# Designing a minibinder against 2-C-methyl-D-erythritol 4-phosphate cytidylyltransferase

The surface this binder covers is a helix near the target's C-terminus, together with neighbouring loops. The helix presents leucine, alanine and phenylalanine side chains among charged ones, and the binder, an 82-residue miniprotein, lays its strands and loops across them. The target is 2-C-methyl-D-erythritol 4-phosphate cytidylyltransferase from Geotalea uraniireducens, an enzyme of isoprenoid biosynthesis.

Target sequence: MRVTALVPAAGMGKRMGADINKQYLLLEGKPILAHTLAVFELAPFVDDIYVITPEAEIPYCREHVVEQFGFTKVRGVVAGGKERQNSVLNGLRAIDASDEDDVVLIHDGVRPFIPTAVLKRSVEVATAEDGALVAVPAKDTIKTVEAGIVTGTPPRENIWLAQTPQTFRYGIIRAAHELAAAEGFLGTDDASLVERLGRQVHVVMGDYRNIKITTPEDMLLAEAFLKSVNSER

Starting binder sequence: METYEFEDYTVYLRESFSGQPYALATANDPDDDNGFNVYLVLFFDEDGDIRSRDFYDPDDDDDDFDDIDEDEVLELFLDYVQ

Every structure here, and every gain, loss or tie, is a computational estimate rather than a measurement. Each design is made from the best one so far, the parent, and compared with it. All substitutions are in the binder.

## The helix face and its flanking loops

The first design carries Tyr22→Trp, in the third strand, where the tyrosine lies against Leu220 and Ala224 of the target helix. Predicted binding is much weaker, and the binder no longer settles into a reliable pose. A target alanine lets a partner approach closely, so there may be too little room for the larger indole.

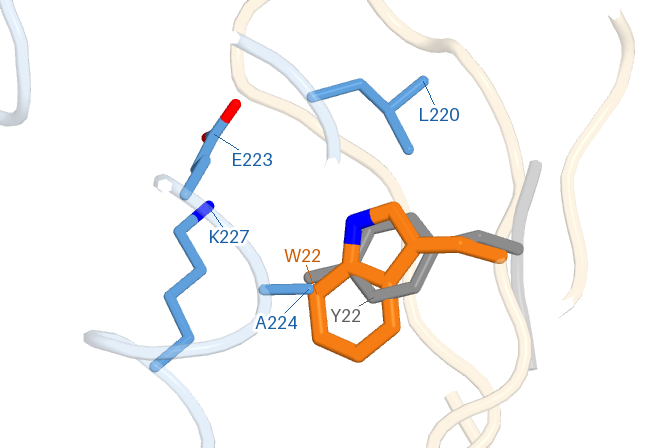
Tyr22→Trp near target Leu220 and Ala224, with the old side chain gray, the new one orange and the target's residues blue. The close-ups each come from a single predicted structure, whose polar contacts are dashed; the text goes by what most predictions agree on, which may be fewer bonds.

Phe36→Ser changes a loop residue whose ring nestles among the target's Phe113, Phe225, Leu226 and Val229 while its backbone hydrogen-bonds to Arg209. Predicted binding is essentially unchanged, so the parent stays. The serine touches only Arg209, and binder Phe55 picks up target Tyr208. The ring apparently contributes less than its many neighbours suggest.

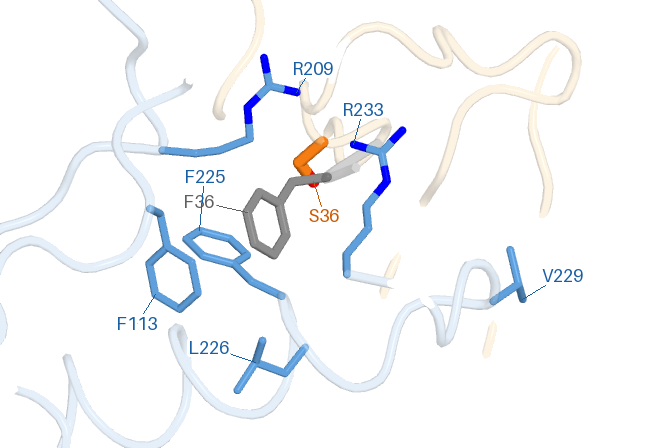
Phe36→Ser among target Phe113, Arg209, Phe225, Leu226 and Val229.

Phe17→Pro + Asp59→Lys alters two loop positions. Phe17 makes a backbone hydrogen bond to target Glu223, and Asp59 has no lasting contact. The pair is expected neither to help nor to hurt, and is not kept. Proline, which has no amide hydrogen, simply rests against Glu223, while Lys59 reaches target Pro137 and binder Phe55 and Asp57 meet Tyr208. Either the hydrogen bond matters little or these contacts offset its loss.

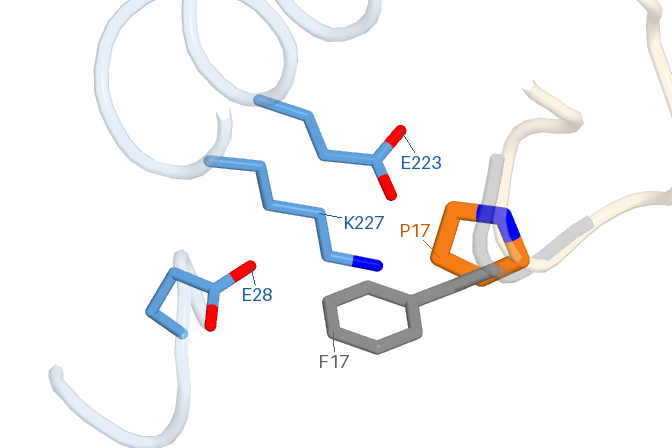
Phe17→Pro beside target Glu223 and Lys227.

Gly35→Pro replaces a loop glycine that only grazes target Val229 and Arg233. It is predicted to boost binding greatly, and this design becomes the parent. The contacts hardly explain why: proline just brushes Val229, and the added contact of binder Phe55 with Tyr208 also appears in the two neutral designs. Proline restricts the backbone, so it may hold the loop in a shape suited to binding.

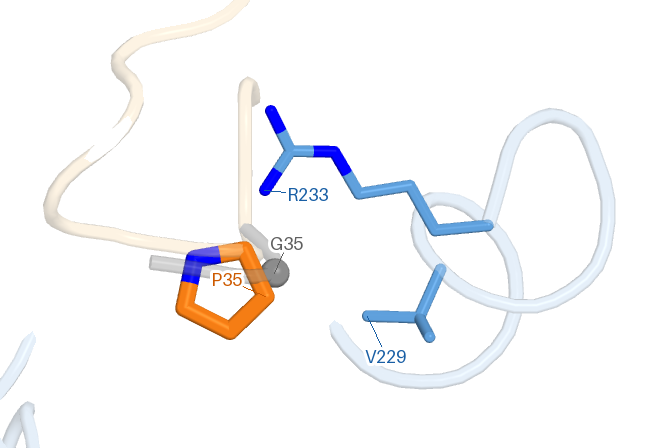
Gly35→Pro near target Val229 and Arg233.

## Around target Tyr208, Arg209 and Lys139

In Arg14→Ala + Glu46→Gln + Arg51→His + Phe55→Leu, the most engaged of the old residues is Phe55, which sits against the target's Tyr208, Arg209, Leu221 and Phe225. Arg14 skims Lys227 and Ser228, Arg51 skims Glu217, and Glu46 has no regular partner. Predicted binding is far weaker, with no dependable pose. Leucine may fill the Phe55 site poorly, though any of the four substitutions could contribute.

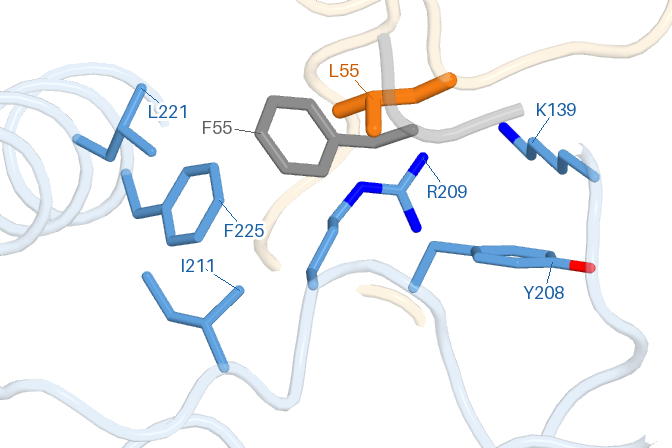
Phe55→Leu, laid onto the parent's pose, among target Tyr208, Arg209, Leu221 and Phe225.

Next comes Ser16→Ala + Asp31→Gly + Asn34→Trp + Asn37→Asp. Asn34 touches target Pro115 and hydrogen-bonds to Asp207. Ser16 lies lightly against Leu220 and Glu223, Asn37 lightly against Arg209 and Ser228, and Asp31 makes no consistent contact. The combination is expected to hurt considerably. Ala16 meets Leu220 and Asp37 forms a salt bridge with Arg209, but Trp34 finds no partner and binder Phe36 loses Val229. Disruption of this loop plausibly outweighs the new ion pair.

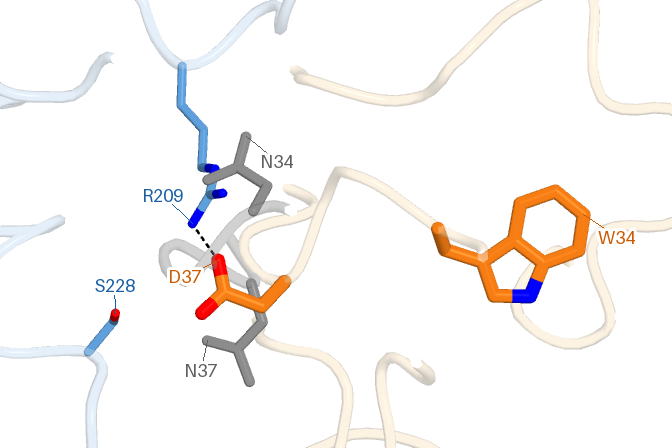
Asn34→Trp + Asn37→Asp near target Arg209 and Ser228, with the parent laid onto the new pose.

Glu46→Ala + Tyr56→Arg pairs a loop residue that stays clear of the target with one whose backbone hydrogen-bonds to target Lys139. Predicted binding is stronger, and both substitutions pass into the new parent. Arg56 keeps the backbone bond and Ala46 still touches nothing, while binder Ser16 gains Leu220 and Asn34 gains Arg209. Both substitutions make a very acidic binder less negative, which may matter, but neither can be credited alone.

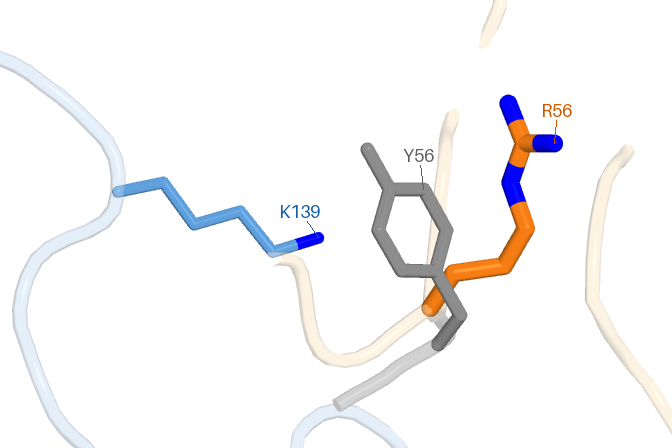
Tyr56→Arg beside target Lys139.

Asp32→Ala + Pro35→Ile + Val41→Phe + Pro58→Val spans much of the interface. Asp32 now forms a salt bridge with target Arg209, Pro35 brushes Val229, Val41 rests on Leu221, and Pro58 lies against Lys139 and Tyr208. The set is predicted to diminish binding sharply and yields no convincing complex. Losing two prolines could loosen the loops, and phenylalanine could crowd the helix, but these effects cannot be separated.

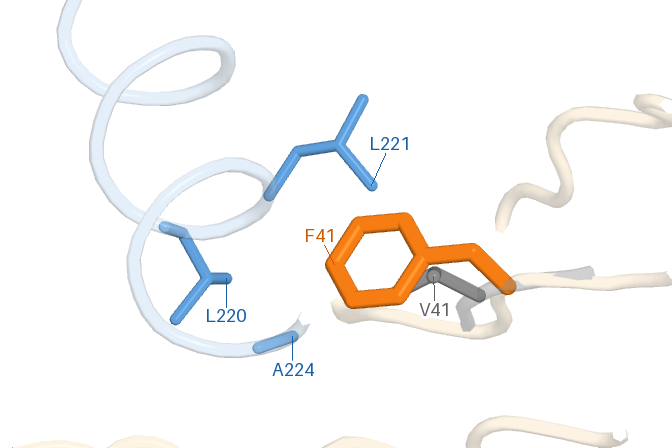
Val41→Phe facing target Leu220, Leu221 and Ala224.

The following design is Phe17→Met + Asp32→Pro + Phe36→Leu + Asn37→His. In the parent, Phe17 bonds to target Glu223, Asp32 pairs with Arg209, Phe36 occupies its hydrophobic cluster, and the Asn37 backbone bonds to Ser228. Predicted binding is about the same, and the parent is retained. Met17 preserves its backbone bond, and Leu36 keeps most of the ring's partners along with the bond to Arg209. The salt bridge and the Ser228 bond both disappear, which suggests that neither is essential.

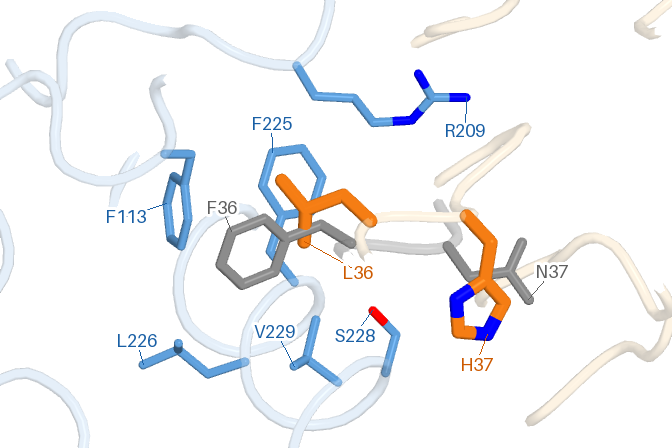
Phe36→Leu + Asn37→His near target Phe113, Arg209, Phe225, Ser228 and Val229.

Asn34→Arg + Pro35→His changes adjacent loop residues: the asparagine hydrogen-bonds to target Asp207 and leans on Arg209, and the proline grazes Val229. Predicted binding is weaker. Arg34 loses the hydrogen bond and brings a positive charge close to Arg209. His35 reaches Pro115, and binder Val38 and Val41 add contacts with Arg209 and Ala224, respectively. Charge repulsion, a floppier loop, or both probably outweigh those gains.

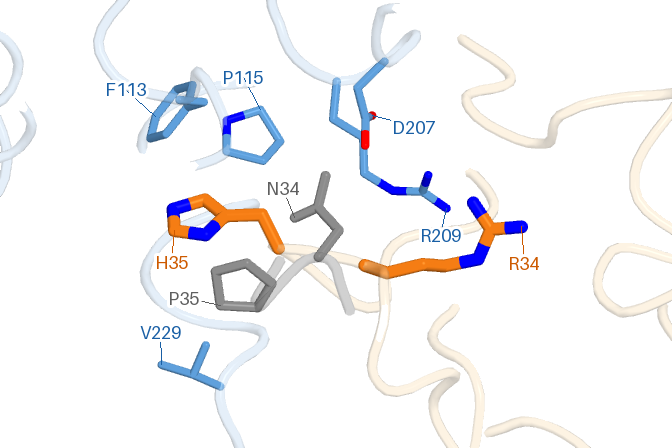
Asn34→Arg + Pro35→His near target Pro115, Asp207, Arg209 and Val229.

Asp57→Ala trims a loop side chain that lies against target Tyr208. This substitution is expected to hurt a great deal. Alanine scarcely reaches the tyrosine, binder Pro58 loses Lys139, and Gln20 replaces Ser16 against Leu220. Since nothing else is substituted, the aspartate itself matters in the model, perhaps by shaping its loop as well as by touching Tyr208.

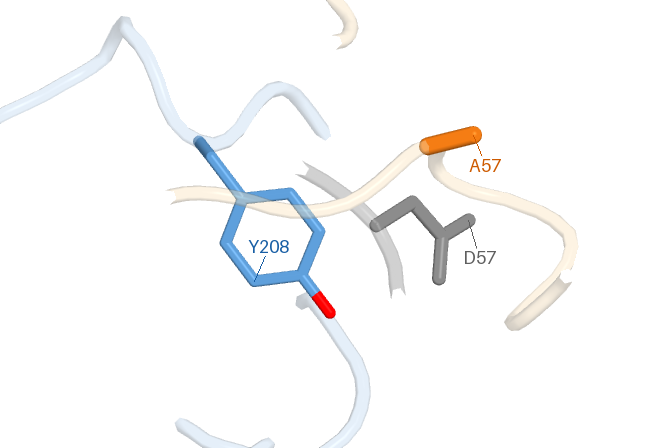
Asp57→Ala beside target Tyr208.

## Along the helix, from target Glu217 to Glu232

Phe17→Tyr + Phe43→Ile + Arg51→His + Phe55→Tyr alters three aromatic residues and an arginine that has no stable contact in this parent. Phe17 bonds to target Glu223, Phe43 covers Glu217, Leu220 and Leu221, and Phe55 bridges Tyr208 and Arg209 to Leu221 and Phe225. Predicted binding drops steeply, and the pose becomes unreliable. A likely cause is disturbed packing around Leu221, where one ring is removed and another gains a polar hydroxyl.

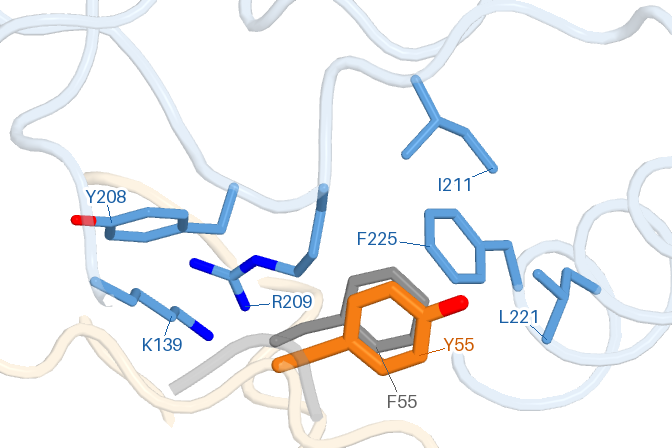
Phe55→Tyr, laid onto the parent's pose, near target Tyr208, Arg209, Leu221 and Phe225.

Leu24→Ile + Arg53→Tyr modifies two strands. Leu24 touches target Ser228, while Arg53 lies over Leu221 and forms a salt bridge with Glu217. The pair is predicted to diminish binding substantially. Ile24 and Tyr53 keep the Ser228 and Leu221 contacts, but the salt bridge is gone and several contacts shift elsewhere. Losing a positive charge beside an acidic part of the helix is a reasonable explanation, although isoleucine's different branching may also count.

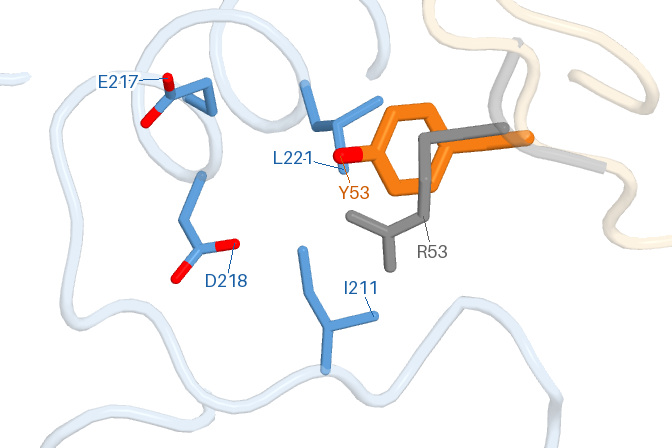
Arg53→Tyr near target Glu217, Asp218 and Leu221.

Phe17→Ser puts a small polar residue at the position whose backbone bonds to target Glu223. Predicted binding holds level, and the substitution is not adopted. Serine keeps that bond and adds another through its side chain, while binder Ser16 loses Leu220. Proline and methionine also appear here in neutral designs, so this side chain seems to matter little.

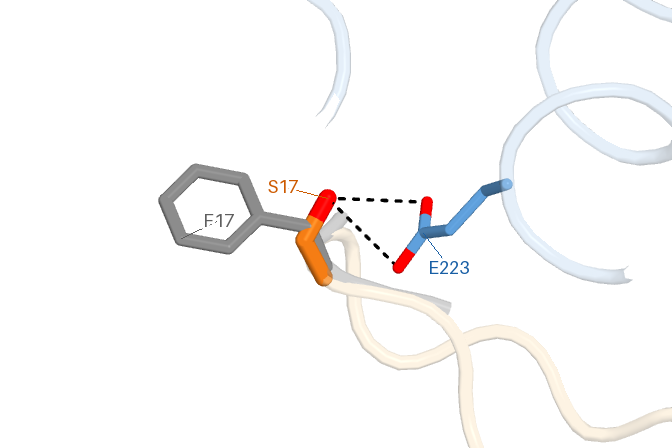
Phe17→Ser beside target Glu223.

In Val38→Leu + Arg51→Lys + Phe55→Tyr + Pro58→His, Val38 and Phe55 both start out against target Phe225, with Phe55 also meeting Tyr208, Arg209 and Leu221. Pro58 touches Lys139 and Tyr208, and Arg51 is unengaged. Predicted binding is much weaker, with no credible pose. Extra bulk may overfill the space around Phe225. Every design that changes Phe55 loses its pose, but each also changes Arg51, so only the contacts make Phe55 the likelier cause.

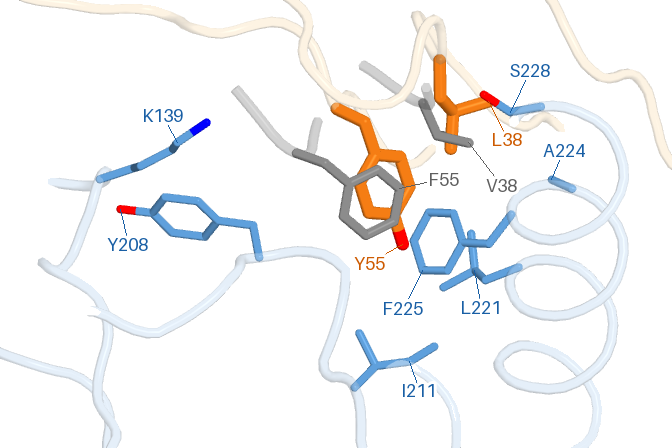
Phe55→Tyr + Val38→Leu near target Tyr208, Leu221, Ala224 and Phe225.

Met1→Tyr + Tyr22→Lys combines the N-terminal residue, which has no persistent contact, with the tyrosine over target Leu220 and Ala224. Together they are expected to hurt badly, and no well-defined pose emerges. Lysine would put a charge on a nonpolar patch and remove the ring. Given the tryptophan result, this site probably selects for both size and chemistry, though Tyr1 cannot be ruled out.

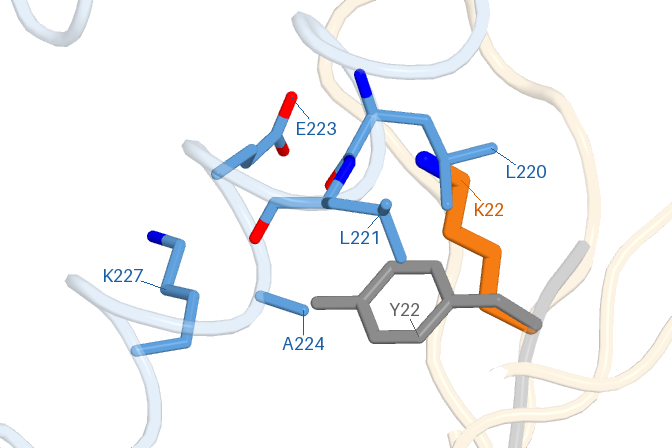
Tyr22→Lys, laid onto the parent's pose, near target Leu220, Glu223 and Ala224.

Asp8→Tyr + Tyr12→Glu + Pro30→Glu + Asp67→Asn involves residues with almost no hold on the target: only Tyr12 grazes it, at Ser231 and Glu232. The set is predicted to boost binding, and all four substitutions are kept. None of the new side chains makes a lasting contact. Binder Leu24 gains Ala224, Ser16 loses Leu220, and Arg14 settles against Lys227 despite their like charges. These shifts do not clearly explain the improvement, which may be indirect.

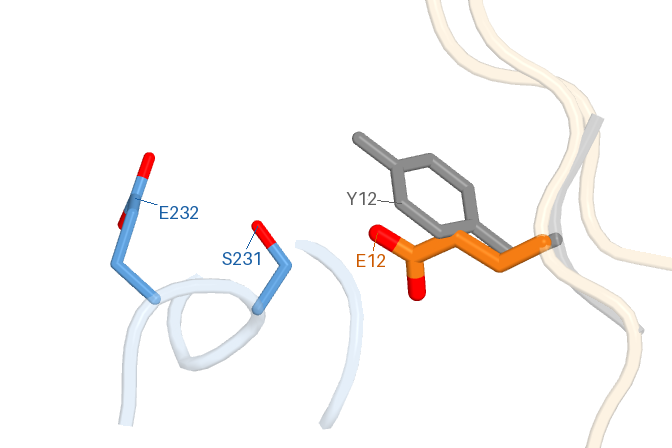
Tyr12→Glu near target Ser231 and Glu232.

## The whole interface

That design is the best overall, with predicted binding far stronger than at the start and a confidently modelled interface. It carries Asp8→Tyr + Tyr12→Glu + Pro30→Glu + Gly35→Pro + Glu46→Ala + Tyr56→Arg + Asp67→Asn.

Final binder sequence: METYEFEYYTVELRESFSGQPYALATANDEDDDNPFNVYLVLFFDADGDIRSRDFRDPDDDDDDFDNIDEDEVLELFLDYVQ

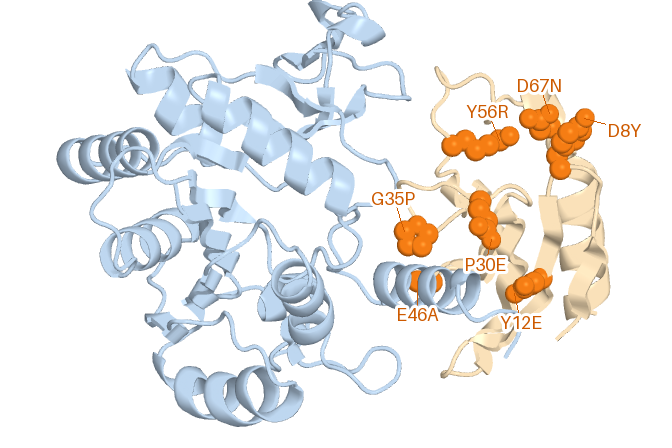
The final complex, with the target pale blue, the binder pale orange and side chains that differ from the start as orange spheres.

The predictions favor close, largely nonpolar coverage of the target's Leu220, Leu221, Ala224 and Phe225. On the binder, that means tyrosine at 22 and, on evidence from combined substitutions, phenylalanines at 43 and 55 with compact valines at 38 and 41. They also favor a positive charge near target Glu217, where Arg51 makes the salt bridge in the final model and Arg53 makes it earlier.

In the binder's loops, the clearest predicted preferences are proline at 35 and aspartate at 57, the latter against target Tyr208. Asn34, bonded to target Asp207, also looks worth keeping. Positions 17 and 56 bond through their backbones and accept different side chains, and position 36 is surprisingly tolerant.

The predictions argue against extra bulk or charge at 22, trimming Asp57, and probably against large or positive residues at 34 or added bulk over the helix face. An extra salt bridge or hydrogen bond does not by itself ensure stronger predicted binding; the gains here come with the residues covering the helix left intact.